The target was a DUF3795 domain-containing protein from Chloroflexota, possibly just one domain of it. Its site was a largely hydrophobic helix face and the loops beside it.

Target sequence: MSVQTDGAKFVAPCGLYCGACPVFKASGDTALAQKLAQTLGIPPEQVNCLGCRAEKGHIKIMGEPVCPTYQCCIEQRGLQFCYQCEDFPCLKLAPCADKAQTLPHNTKVYNLVLLQKLGVEKWLDRAQQSWRQYFRSKKERGGDELIL

Starting minibinder, 94 residues: QEMKRYRLGGVTILYMPTRDSNGNVVRYEIIIKVNGNVIALIQLDDGGEIIEIFDIDEESKSSYLLEDDLIKLSELLSEDFSEDVISLILSYVN

Predicted complex (target, then binder):
């Protein structure tokens, strides 16, 4: 399936939902960009992200390193999503404890499985609900929304 | 950081705990692959109880494990999973 639809800008090749990412949200929210800039110690004009596909994997807030997962999926293997890889899931997608409470970065494999089943358009129709369902454990920490 | 993997024949079972910043498990995810294709994801809460099951249609091409291999897989999975979770996993590869 082509990822040329507008919907694909909201989900990275690695399965990250950009709609839940504070830096992506900050692209359209000056107040949020200023708040995050103070936290990150960088100028607020650098606190933005148009999605990995538009930015070719460059991580602007970290000084423009290219994401290894983007390089592997898009550039090296010529895929559109990591779920298309015969090695899926791999250690590049493993959960990261230092961000489990606040960021969607540990939902990548979950999102990729759903994307494989539903396709991008149907997945986006329920993406916010799916993200909240993922964090409905008995020991919720930080509420229903992750903020960077 | 941690992804546990069980392999037998064409079946791979992957197990991933998601932890908060204090190291406490928030969720477990189990992914079932047959012949390189993900056919199911099972979510468990922090106590190991099933929260949700995602079946991936179009993956009925599994070559199903022989009975001896099913017994072996069940024994391997018993290190980490309850009998209910093991039974569910085996239902995808039986």
């Amino acid at each position: 399936m082509s990822v040329q639809t507008d919907g694909a800008k909201f989900v990275a090749p690695c399965g990250l939902y950009c709609g839940a990412c504070p830096v992506f949200k900050a692209s359209g929210d000056t107040a949020l960009a200023q708040k995050l800039a103070q936290t990150l110690g960088i100028p607020p004009e650098q606190v933005n992200c148009l999605g990995c596909r538009a930015e070719k994997g460059h991580i602007k807030i970290m000084g423009e390193p290219v994401c290894p997962t983007y390089q592997c999926c898009i550039e090296q293997r010529g895929l559109q999503f990591c779920y298309q890889c015969e090695d899926f899931p791999c250690l590049k997608l493993a959960p990261c404890a230092d961000k489990a409470q606040t960021l969607p970065h540990n939902t990548k494999v979950y999102n990729l499985v759903l994307l494989q089943k539903l396709g991008v358009e149907k997945w986006l129709d329920r993406a916010q609900q799916s993200w909240r369902q993922y964090f409905r454990s008995k020991k919720e920490r930080g509420g229903d929304e992750l903020i960077l | 950081q941690e992804m546990k993997r069980y392999r037998l024949g064409g079946v791979t079972i992957l197990y991933m705990p998601t932890r908060d910043s204090n190291g406490n498990v928030v969720r477990y995810e189990i992914i079932i692959k047959v012949n390189g294709n993900v056919i199911a994801l099972i979510q468990l809460d922090d106590g190991g109880e099933i929260i949700e099951i995602f079946d991936i249609d179009e993956e009925s091409k599994s070559s199903y494990l022989l009975e001896d291999d099913l017994i072996k897989l069940s024994e391997l999975l018993s290190e980490d999973f309850s009998e209910d979770v093991i039974s569910l996993i085996l239902s995808y590869v039986n």

All structures and outcomes here were predicted by a structural model, and none was verified by experiment.

At the start, the binder's strands placed L14, M16 and I31 against the target's P89/P95/V109 patch, while V38, L41 and F54 covered the target's F88, Y110, V113 and L114. Each candidate was built on the running best, and its changes were kept only if it outscored that design.

The first candidate, D46Q/E52Y, scored about level with the start and was set aside. Binder position 46 gave up a faint contact with target K139, while Y52 settled against that lysine. The pose shifted and hydrogen bonds to target Q101 and E86 disappeared, perhaps cancelling any gain.

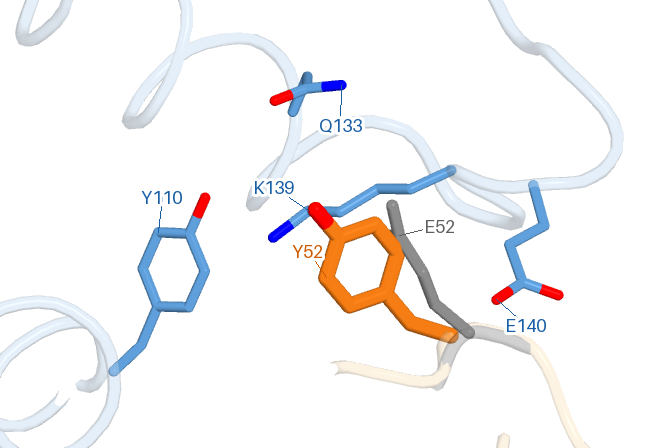
E52Y near target Y110 and K139, with the old binder overlaid on the new pose (old side chain gray, new orange, target blue). The close-ups each come from a single predicted structure, whose polar contacts are dashed; the text goes by what most predictions agree on, which may be fewer bonds.

N22D/R27E was predicted to be harmful. Binder R27 had rested against target Y134, whereas N22 had no lasting partner. The candidate could not be placed reliably, so blaming lost packing or added negative charge would be guesswork.

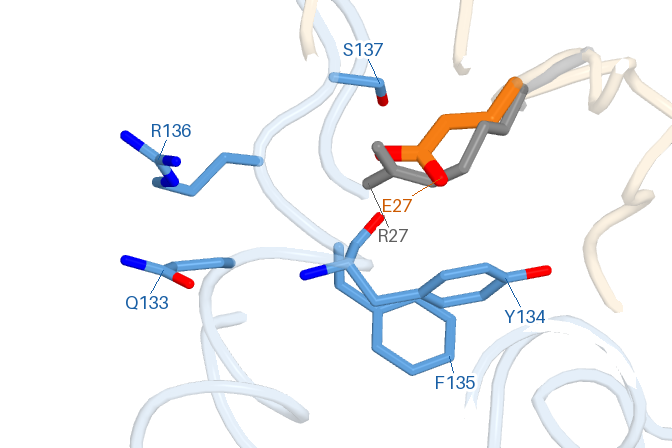
R27E, superimposed on the earlier pose, near target Y134 and S137.

L14V/T18L scored above the start and became the running best. The binder's smaller V14 still reached target P89, and position 18 moved from target N106 to P95, which binder M16 released. Leucine plausibly suited the nonpolar proline ring, though neither change was tested alone.

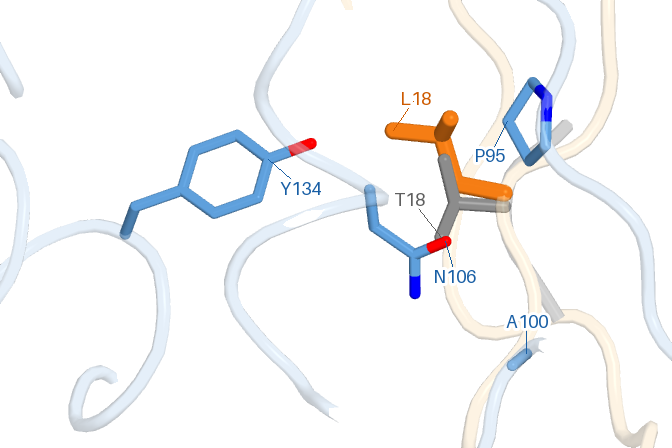
T18L among target P95, A100, N106 and Y134.

Next came R19Y/I56V, which was predicted to boost binding and was carried forward. Binder R19 had only grazed target A97. In a shifted pose, Y19 lay against target C96 and hydrogen-bonded through its backbone to N106, while position 56 traded target V113 and K117 for Q116. The aromatic ring may have helped seat its strand, but the valine could share the credit.

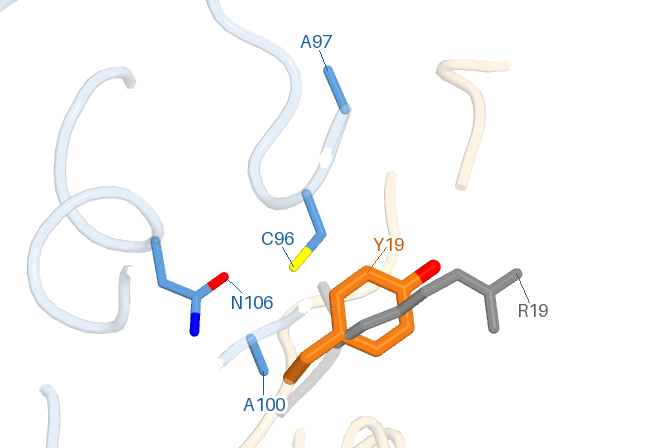
R19Y beside target C96, A97 and N106.

I31V/L41F scored below the running best. One carbon shorter, binder V31 kept target P89 but lost V109, and F41 reached only the same Y110 and V113 as leucine had. Binder Y19 also lost its backbone hydrogen bond. Extra bulk in one spot apparently did not replace reach in another.

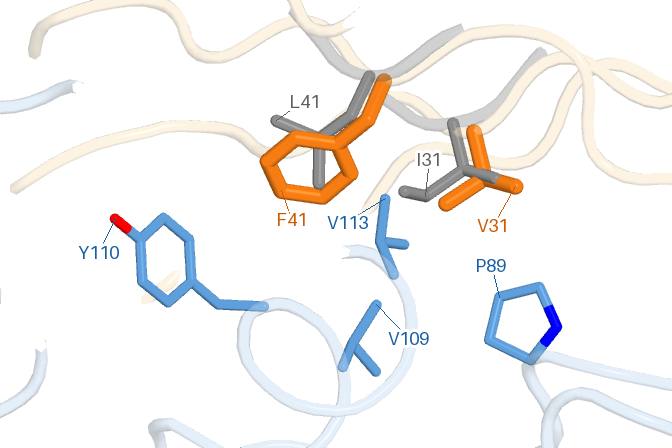
I31V and L41F with target P89, V109, Y110 and V113.

L41A/D55Q was predicted to diminish binding. Alanine no longer reached target Y110, and binder V38 and F54 both came away from target V113. The backbone of Q55 bonded to target K117, but that seemingly could not offset thinner coverage of the helix.

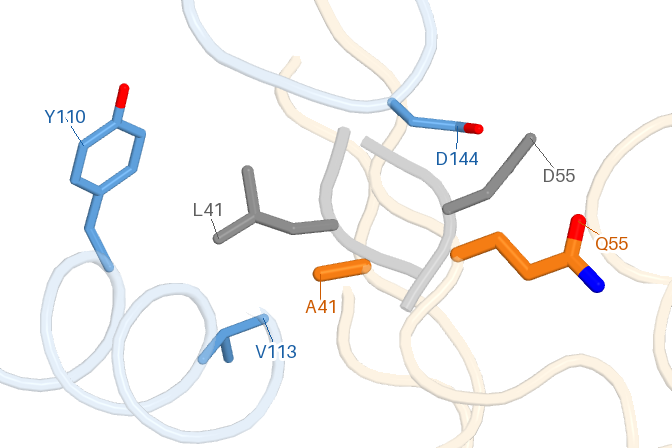
L41A and D55Q with target Y110, V113 and D144.

With Q43E/D55E, the design scored far below the running best. The contacts did not explain it: binder E43 still met target Y110, and the E55 backbone bonded to K117, which aspartate had only brushed. One possibility was the cost of partly burying a new charge at 43.

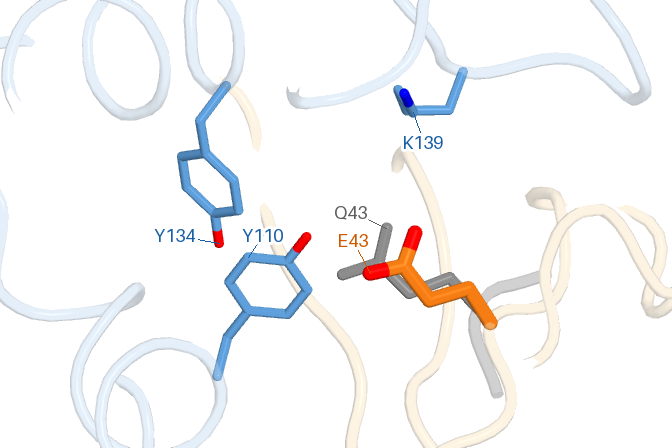
Q43E near target Y110, Y134 and K139.

L18R/F54W was predicted to be harmful. Binder R18 kept target P95 and bonded to the N106 backbone, while W54 exchanged target K117 for Y110. The pose moved and polar contacts appeared, including a salt bridge from binder R7 to target D87. However, binder M3 lost target A94, I31 lost V109, and Y19 lost its bond to N106, suggesting that the larger side chains disturbed the existing fit.

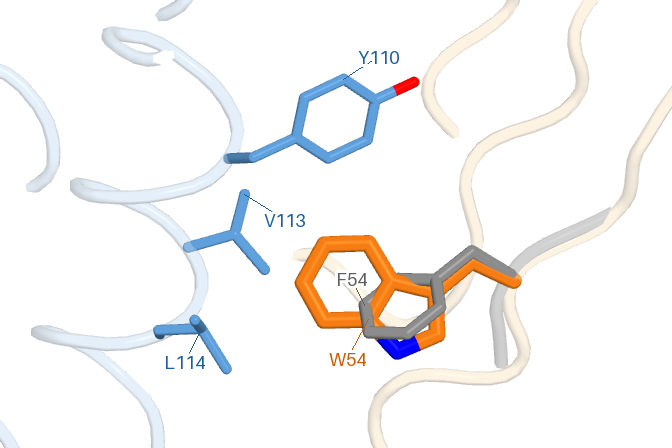
F54W with target Y110, V113 and L114, the old binder overlaid on the new pose.

E29D/V38E scored far below the running best, and its position on the target was uncertain. Binder E29 had merely skimmed target V109 and Y110, but V38 had sat against F88 and V113. A carboxylate on that greasy patch was the likelier culprit, though it was not isolated.

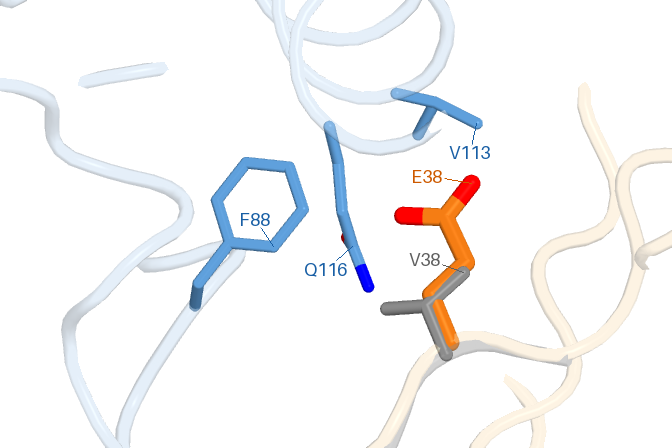
V38E, superimposed on the earlier pose, beside target F88, V113 and Q116.

For M16L/Q43E, binding was predicted to diminish sharply. Binder L16 preserved methionine's contacts with target P95 and V109, while E43 loosened from Y110. Both candidates containing Q43E had now fallen heavily, which pointed toward the glutamate without proving it responsible.

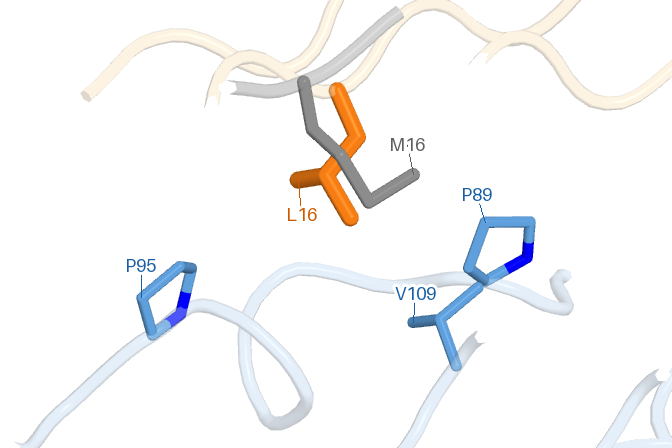
M16L with target P89, P95 and V109.

S21T/E52M was predicted to be harmless but no improvement, and was not kept. Binder T21 firmed up serine's glancing contacts with target A100 and Q101 and added I147. M52 replaced a hydrogen bond to target Y110 with packing, and binder Q43 left that ring. These trades may have balanced out.

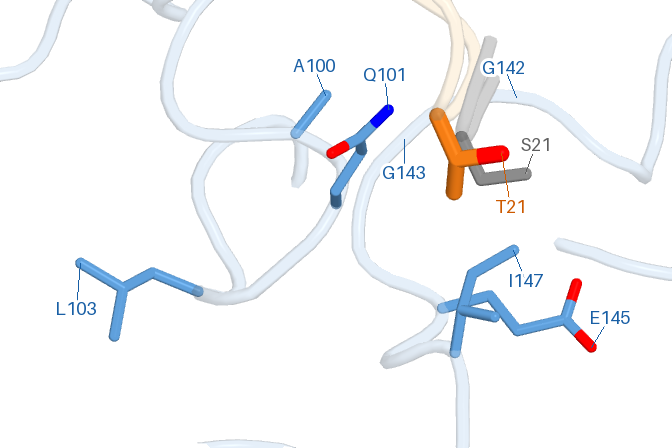
S21T near target A100, Q101 and I147.

Y19Q/S21G scored below the running best. Binder Q19 retained the backbone bond to target N106 but lost the packing against C96, which suggested that the tyrosine ring itself mattered. G21 stayed at the fringe of the interface, although glycine's flexibility could also have carried a cost.

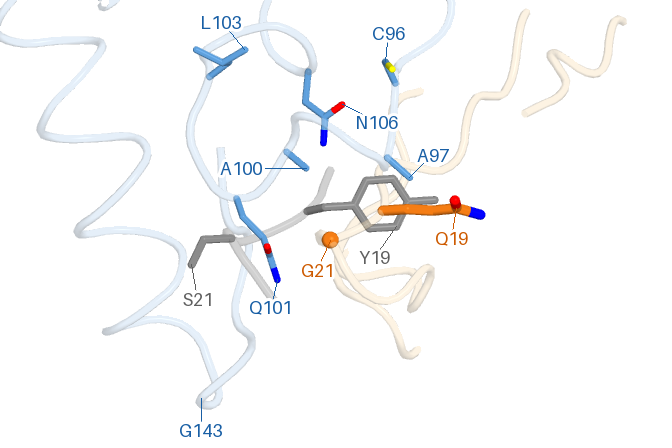
Y19Q and S21G with target C96, A97, Q101 and N106.

M16V/S21E was predicted to diminish binding. Binder V16 held target P95 but, unlike methionine or leucine, did not reach V109, probably because it was too short. E21 leaned more closely on target Q101 than serine had, and its share in the result was unclear.

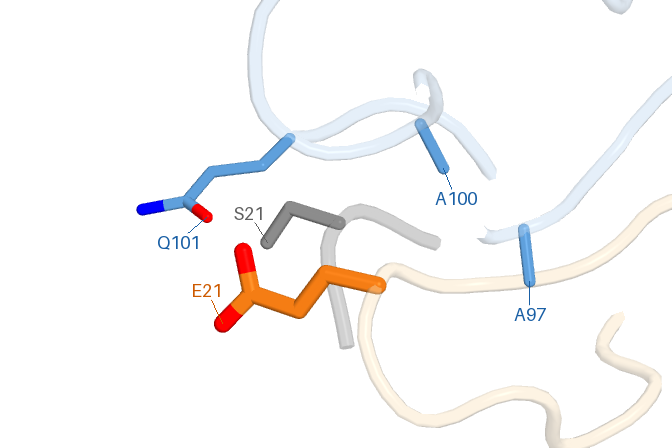
S21E near target A97, A100 and Q101, the old binder overlaid on the new pose.

L44I/F54I was predicted to be helpful and became the running best. Binder position 54 kept target L114 and swapped V113 and K117 for Y110, which binder Q43 released. A compact, branched side chain may have fitted the helix better. Position 44 had no persistent target contact either way, so any contribution from it was presumably indirect.

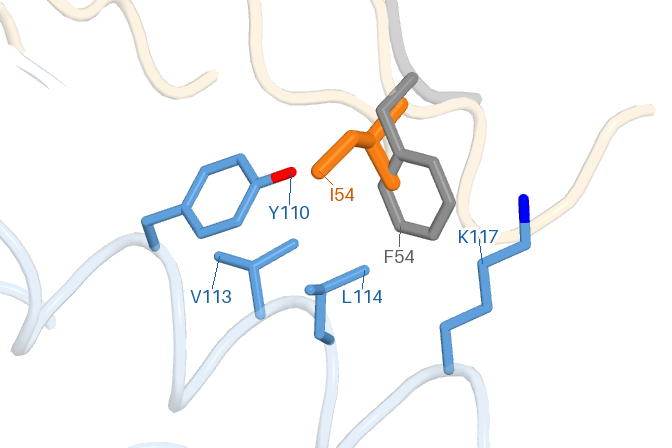
F54I with target Y110, V113, L114 and K117.

M3W/E52P scored far below the running best. Binder M3 had stretched across target P89, C90, L91 and A94, but the rigid tryptophan kept only P89 and C90. P52 lost glutamate's hydrogen bond and packing with target Y110 and, lacking a backbone NH, may have distorted its strand. The pose shifted, and binder M16 came off target V109.

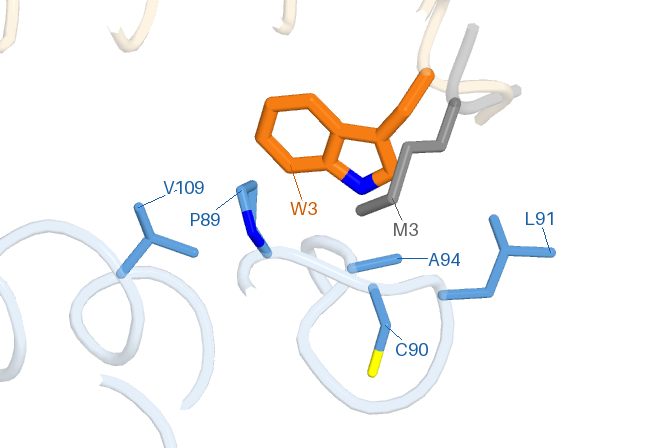
M3W beside target P89, C90, L91 and A94.

The best design overall carried L14V/T18L/R19Y/L44I/F54I/I56V. It scored far above the start, and its interface was predicted with confidence.

Final sequence: QEMKRYRLGGVTIVYMPLYDSNGNVVRYEIIIKVNGNVIALIQIDDGGEIIEIIDVDEESKSSYLLEDDLIKLSELLSEDFSEDVISLILSYVN

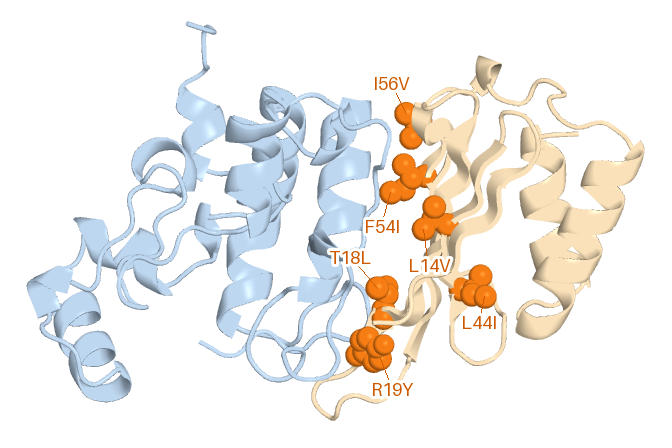
The final complex, with the target pale blue, the binder pale orange and the changed side chains as orange spheres.

Overall, the predictions favored hydrophobic side chains sized to fit this site. Over the target's P89/P95/V109 patch, that meant a small V14, a nonpolar L18, and enough length at binder 16 and 31 to reach V109. Alongside, they favored a flexible M3 and an aromatic Y19 lying on target P95, C96 and A97, with its backbone bonded to N106.

Along the target's helix from Y110 to K117, they favored aliphatic residues at binder 38, 41, 54 and 56. Hydrogen bonds bordered this packing: binder R5 and K33 to the target backbone from E86 to P89, E52 to target Y110, and the D55 backbone to target K117.

Since every change came paired, the warnings remained inferences. The predictions ran against glutamate at binder 27 and especially 38 or 43, shortening 16, 31 or 41 until contact was lost, removing the ring at 19, tryptophan at 3 or 54, and proline at 52.